Engineer: What surface does the binder cover on this target, rubredoxin from Methylomonas?
Target: MLTPDGESIRCALTATFENILASRMRELPIINPLLSVQTSALQRYGNEWLGILITPWSMNLTMLPISCDDWDYVPGAAFERRFPYGNYRFLVSHADGVGPYALCSLFSPMFEFADQAAAQATAESALLALLAGPKPPSLSRRDWLRGAWSENAAS
Starting binder: QKLLSLEELEREFEEIREKIGDKYEEVFLVFDDFVENAKNYSEKEFERRRKIFNAVLKKLIKRLKEREQ

Predicted starting complex, target first:
């Protein structure tokens, strides 16, 4: 279902954050050295791209406009978006290779993740849950809010 | 070896944010998330994060001093 424009944006976002890691974040004590930058396949959500950005220091929902002209937001602004799972607040930023984008933190820092596969699995589950909506009261919210990794590592 | 409390970290991070510039925005976003969720962490997870951010602060102060030379 991915389009070439979505893949180009995914690659550009990944490259941007790889540069941030290499140039200024790598030595900081918030870095999980077992992780790397990875952007999920982007999918359409309304008139925007939606995905997950994994970095050694955070995992974020990411949204980007389909066309740069679709957003009037400036860097530093915030907006909310409604998903089946709930309302989420995004902070707007800009990068030369990407243009405007926005992030919503899901995990930070990332020390609960033992390897990239664990981070990727959590990111995939988070995106599925976001789009599927809340289930009956079953403690799944606890997993997301308290670093589900530490409770799931034993399983 | 005296670790700053959350309240002390907030003051120090606010001050260094003004001085060190936009290129460390990702650090401040992670710290802001820690502050916003502090009451939701177990004591163990809170202390782990507090130690991490004390170490981050020390590193940023060192980087700021190196630029001023």

Analyst: A largely hydrophobic patch of helix and loop. The binder's first helix lies against target I20, R24, M25, W57 and S108, and its second covers target L28, P29, I30, P109 and F111. Every structure and outcome here comes from prediction, with no binding measured.

Engineer: Each candidate is compared with the reference, the best design so far. Is V27A/R49M predicted to bind more strongly?

Analyst: Yes, it appears stronger and becomes the reference. In the binder, A27 still meets target M25, and M49 replaces a charged side chain against target P109. Binder Y24, V30 and D33 gain contact with target R24, P109 and S105, respectively. Closer seating may help, but neither change can be credited alone.

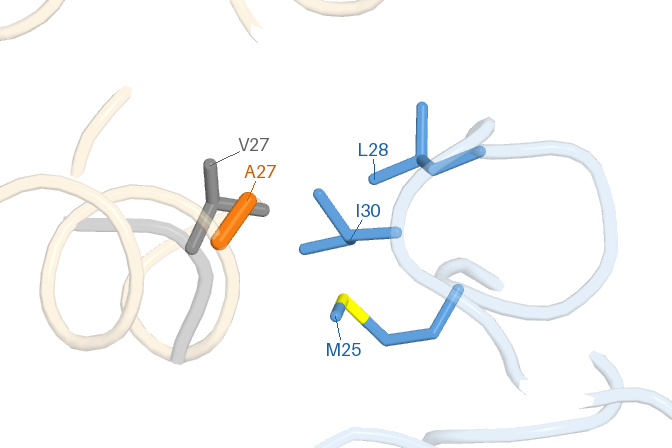
V27A near target M25, L28 and I30, with the old side chain gray, the new one orange and target residues blue. In every panel, a dashed line is a polar contact in that particular model; only those that persist from model to model count as bonds in the text.

Engineer: Is Y41S/I52E expected to increase affinity?

Analyst: No, a large decrease is expected, with a different pose. Binder I52 rests against target I30 and F111, while loop residue Y41 grazes target S108 and P109. Neither replacement keeps a lasting contact. A carboxylate probably suits that greasy surface poorly.

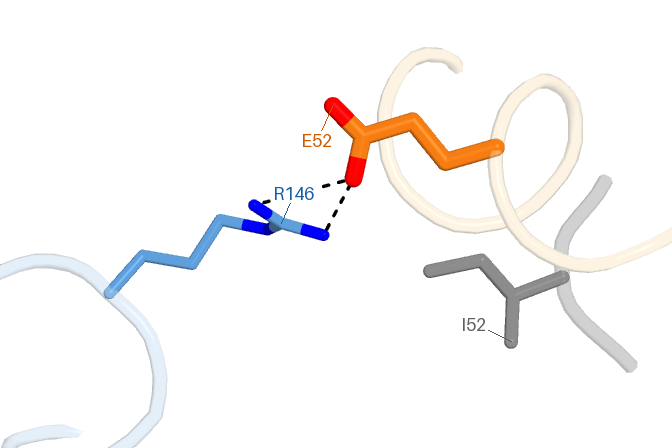
I52E with target R146, the old binder overlaid on the new pose.

Engineer: What does E26N/F53L do to binding strength?

Analyst: It is predicted to stay about level, so the reference stands. Binder N26 keeps target M25 and W57 but loses I20, and L53 only brushes target I30, where phenylalanine sat firmly. These shorter side chains seem tolerable.

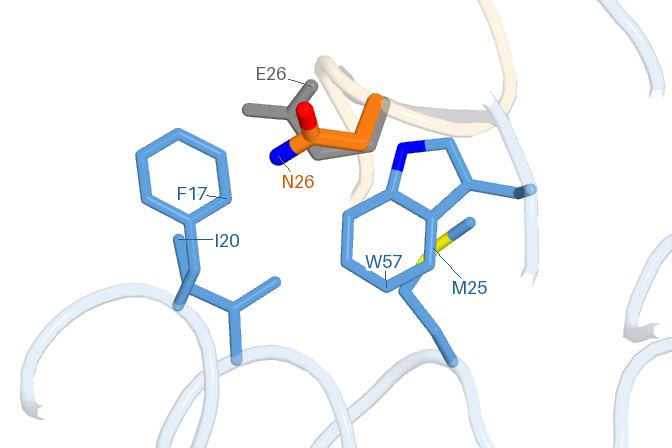
E26N beside target F17, I20, M25 and W57.

Engineer: True or false: A27G/R63K changes binding very little.

Analyst: False; predicted binding deteriorates. Without its methyl group, binder position 27 only skims target M25, and glycine may also loosen the helix. Binder K63 forms a salt bridge with target E27 in place of arginine's hydrogen bond to the target R24 backbone.

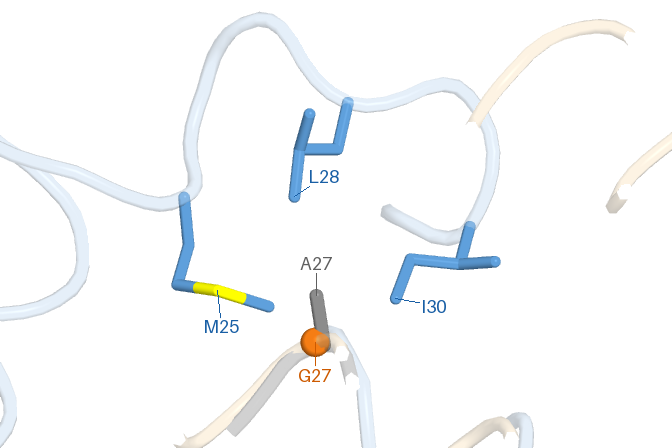
A27G near target M25, L28 and I30.

Engineer: Should E26I/V56R bind more strongly?

Analyst: No, it is predicted to be far weaker, with no reliable placement on the target. In the reference, binder E26 lies against target I20, M25 and W57, and V56 against target P29 and I30. Arginine may be too long and charged for that nonpolar spot, though isoleucine could also be responsible.

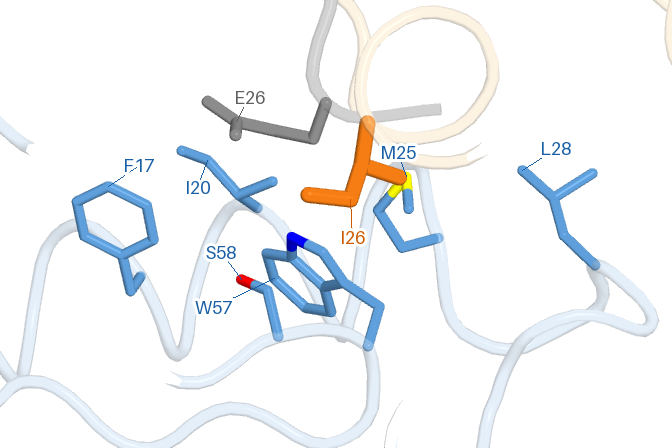
E26I overlaid on the earlier pose, near target F17, I20, M25 and W57.

Engineer: Would you expect higher affinity from V30M/D33Y?

Analyst: No, essentially no change is expected. Binder M30 touches target I30, W57 and P109, as valine does. Binder Y33 trades aspartate's hydrogen bonds with target S105 and S108 for packing against them and a hydrogen bond to the target L106 backbone, apparently an even exchange.

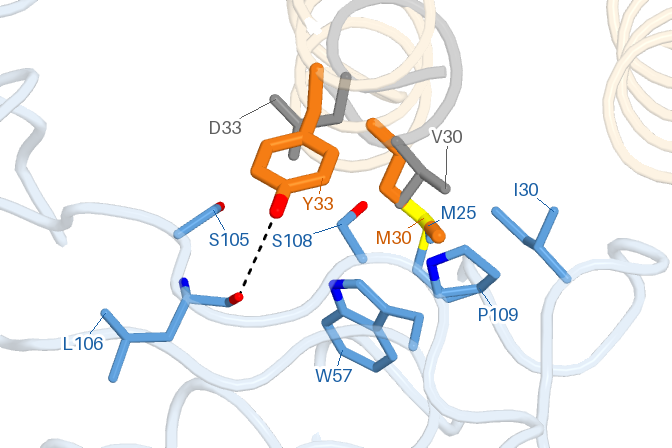
V30M/D33Y among target I30, W57, S105, L106, S108 and P109.

Engineer: How does D33E/L60E affect binding?

Analyst: Predicted strength falls sharply, and the pose shifts. Binder E33 hydrogen-bonds to target S58 and N60 instead of S105 and S108. Binder position 60 gives up hydrophobic contact with target L28 for a salt bridge to target R24, which binder R63 now approaches, bringing like charges together. The new polar pairings seem poor compensation for the original fit.

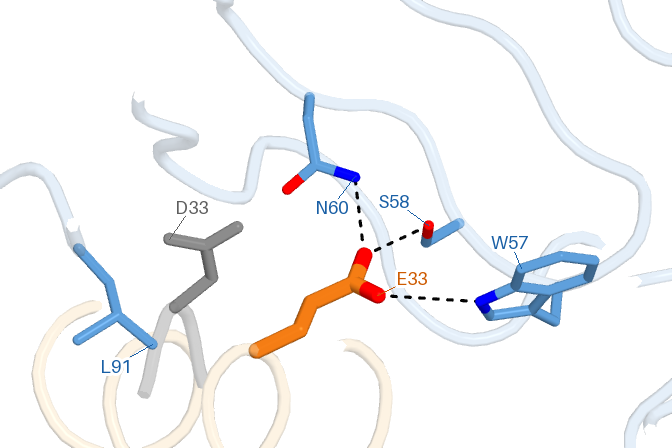
D33E near target W57, S58, N60 and L91, the old binder overlaid on the new pose.

Engineer: True or false: V30F/R48F makes little difference.

Analyst: False; modelled binding deteriorates greatly. Binder F30 adds target S108 to valine's contacts, and F48 settles against target F111, which arginine only grazes. But binder E26 loses target W57, and I52 loses target F111. The rings may crowd their neighbours, although new polar contacts elsewhere make the explanation uncertain.

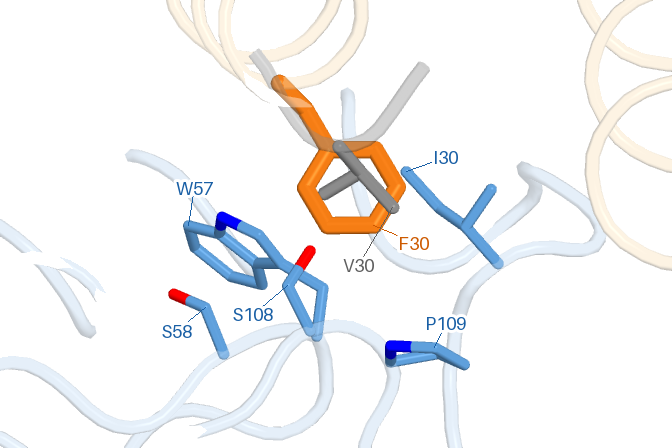
V30F among target I30, W57, S58, S108 and P109.

Engineer: Is E26I/L60Y predicted to bind more tightly?

Analyst: No, it appears much weaker, and no dependable pose emerges. The changes replace binder E26, against target I20, M25 and W57, and binder L60, against target L28. Both candidates carrying E26I lose their placement, which casts suspicion on a branched, wholly nonpolar side chain there without isolating it.

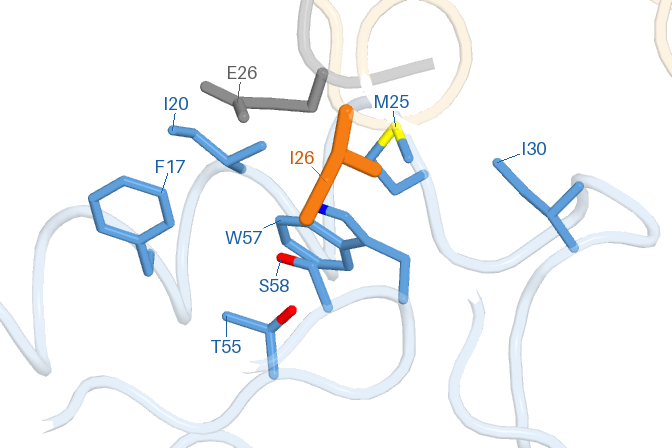
E26I overlaid on the earlier pose, near target F17, I20, M25, I30 and W57.

Engineer: Is an affinity gain expected from K23R/E36S?

Analyst: No, the prediction hardly moves. Binder R23 keeps lysine's packing and backbone hydrogen bond with target R24. It adds a hydrogen bond to the target S23 backbone, perhaps offset by its charge sitting near target R24. Binder position 36 has no lasting contact either way.

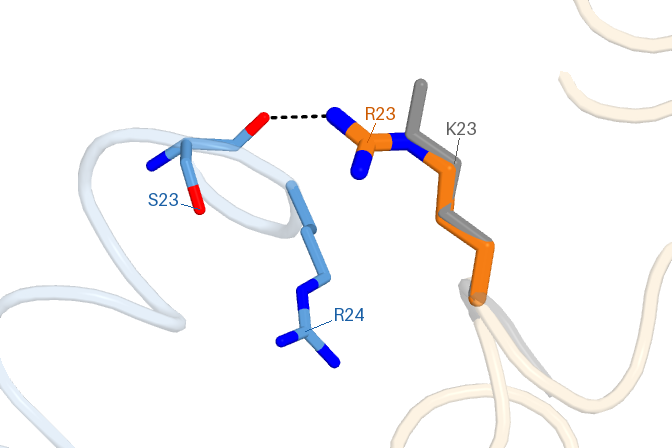
K23R beside target S23 and R24.

Engineer: What is the impact of E26Q/N37Q?

Analyst: Predicted binding strength increases, making this the new reference. Binder Q26 keeps target M25 and W57, exchanges I20 for F17, and hydrogen-bonds to W57. A neutral amide plausibly suits this hydrophobic site better than a charge. Binder Q37 newly brushes target R146, so glutamine at 26 is the likelier cause, though unproven.

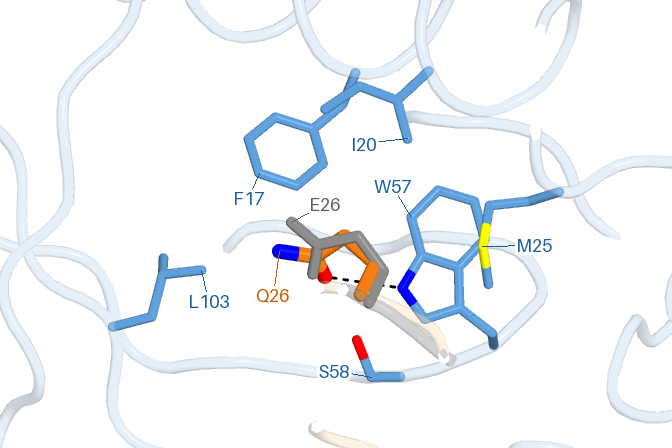
E26Q among target F17, I20, M25, W57, S58 and L103.

Engineer: True or false: L64Y/K65E leaves binding much as it is.

Analyst: True, according to the prediction. Both positions lie late in the binder's second helix and do not engage the target before or after.

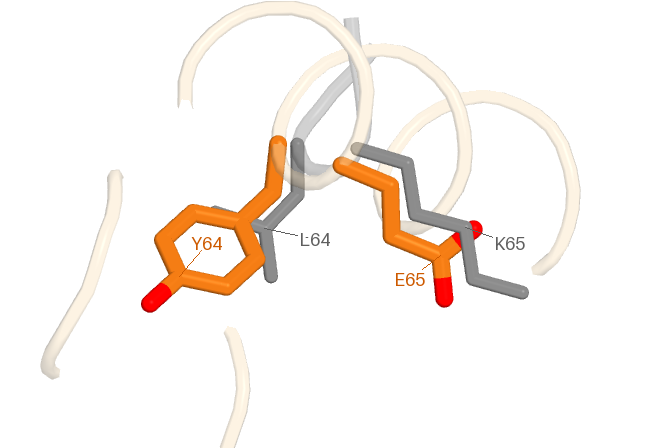
L64Y/K65E, with no target residue close enough to draw.

Engineer: Does F53H/A55G look like a stronger binder?

Analyst: No, it is predicted to be far weaker. Binder F53 and A55 touch target I30 and P29, respectively, and their replacements lose both. The pose shifts, pulling binder M49 and I52 off the target too. Added polarity and a more flexible helix probably undermine this hydrophobic face.

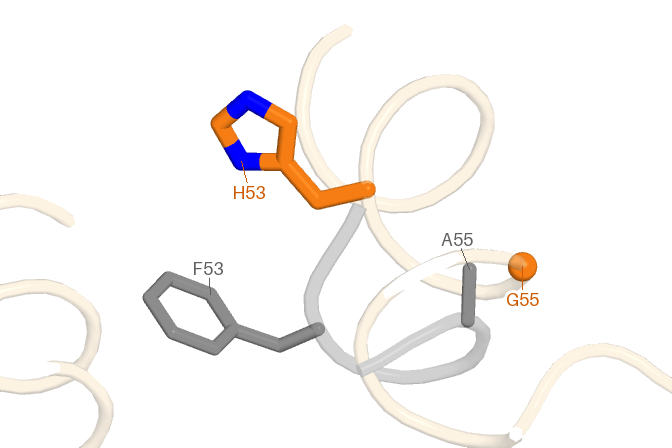
F53H/A55G, the old binder overlaid on the new pose, with no target residue close enough to draw.

Engineer: Is E36Q/Y41A expected to raise affinity?

Analyst: No, a decrease is expected. In this reference, binder E36 forms a salt bridge with target R146, which glutamine loses. Binder A41 drops tyrosine's light touch on target S108 and P109. The pose shifts, and binder M49 and I52 disengage. The earlier E36S had no such bridge to lose, which may explain why it was tolerated.

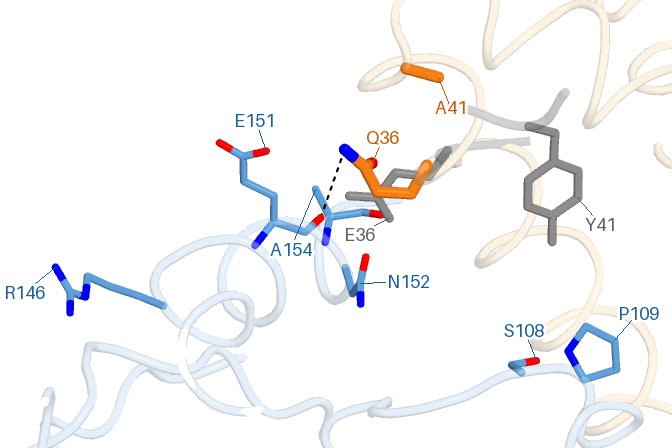
E36Q/Y41A with target S108, P109, R146, E151, N152 and A154.

Engineer: What effect does Q1S/I20L have on binding strength?

Analyst: Essentially none is predicted. Neither binder position, at the chain's start or in the first helix, holds the target before or after. Binder E25 gains a hydrogen bond to target S93, without evident benefit.

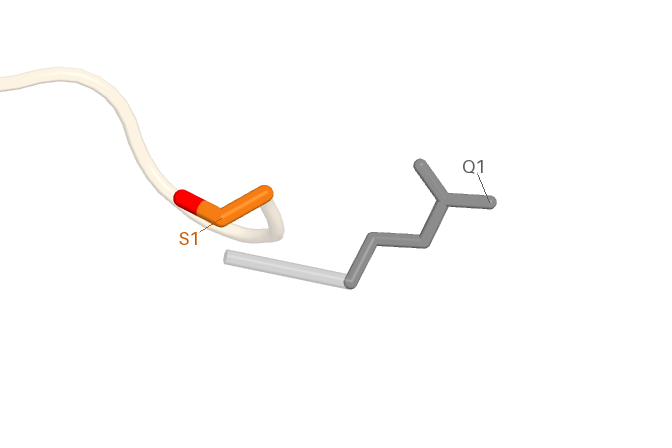
Q1S, the old binder overlaid on the new pose, with no target residue close enough to draw.

Engineer: True or false: E10M/E45K barely alters binding.

Analyst: True, as modelled. These binder positions, one in each helix, make no persistent target contact in either form, which may be why even a charge reversal is tolerated.

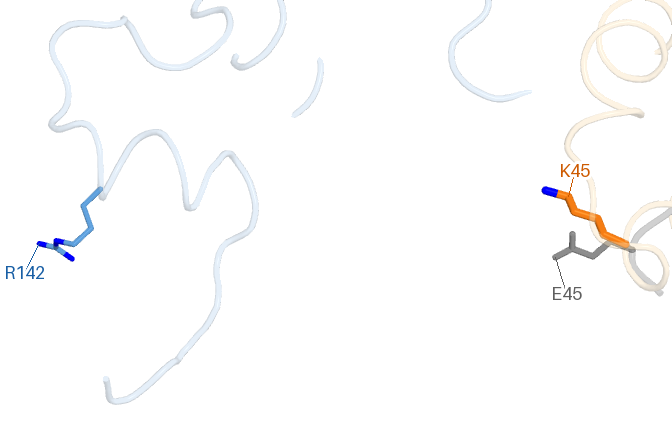
E45K with target R142.

Engineer: Is Y24W/Q26W predicted to bind more strongly?

Analyst: No, it appears far weaker. Binder W24 only skims target R24, where tyrosine rests firmly. Binder W26 adds target I20 and L103 to its contacts but loses glutamine's hydrogen bond to target W57. The extra bulk may fit poorly despite touching more.

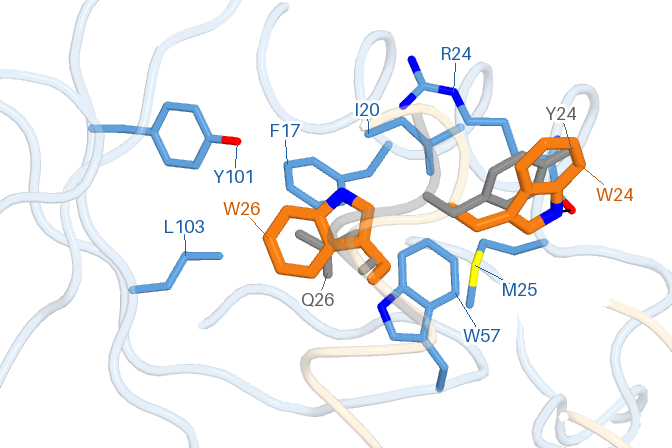
Y24W/Q26W near target F17, I20, R24, M25, W57, Y101 and L103.

Engineer: Would E25L/I52F be expected to increase affinity?

Analyst: No, a large decrease is expected. Binder position 25 only brushes target S93 either way. Binder F52 keeps target F111 but loses I30, whereas isoleucine spans both. Shape therefore seems to matter alongside hydrophobicity, though E25L may contribute.

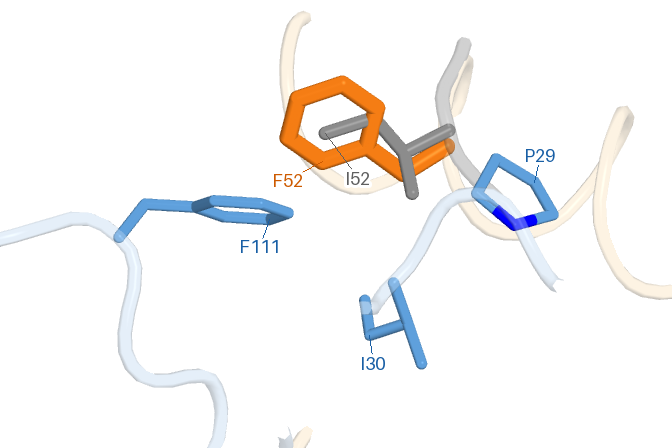
I52F beside target P29, I30 and F111.

Engineer: Which design comes out best overall?

Analyst: The one carrying E26Q/V27A/N37Q/R49M, predicted to bind better than the start, with a confidently modelled interface.
Final binder: QKLLSLEELEREFEEIREKIGDKYEQAFLVFDDFVEQAKNYSEKEFERMRKIFNAVLKKLIKRLKEREQ

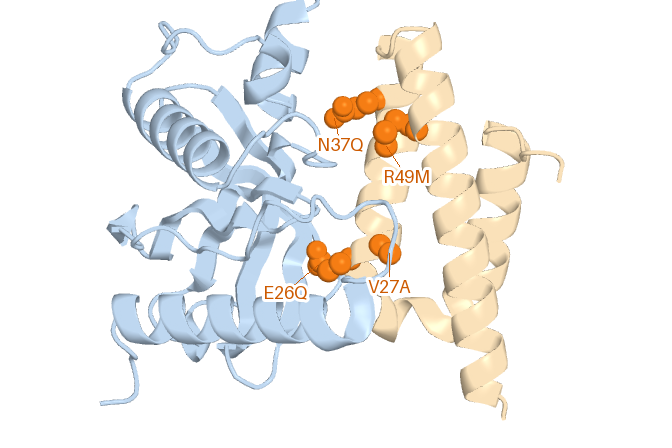
The final complex, with the target pale blue, the binder pale orange and side chains that differ from the start as orange spheres.

Engineer: What does this target want from a binder?

Analyst: The changes come in pairs, so individual preferences are inferred. On the binder's first helix, the predictions favor glutamine at 26 against target F17, M25 and W57, alanine at 27 against target M25, and valine or methionine at 30 against target I30 and W57. Binder K23 and Y24 meet target R24, while D33 and E36 offer acidic partners to target R146, although tyrosine is also tolerated at 33.

On the second helix, they favor a nonpolar face: methionine at 49 for target P109, isoleucine at 52 for target I30 and F111, phenylalanine or leucine at 53 for target I30, and compact A55 and V56 over target P29.

They disfavor new charges at binder positions 52, 56 and 60, glycine at 27 or 55, isoleucine or tryptophan at 26, phenylalanine at 30 or 52, and trimming Y41. Close hydrophobic fit with well-placed polar groups fares better than added bulk.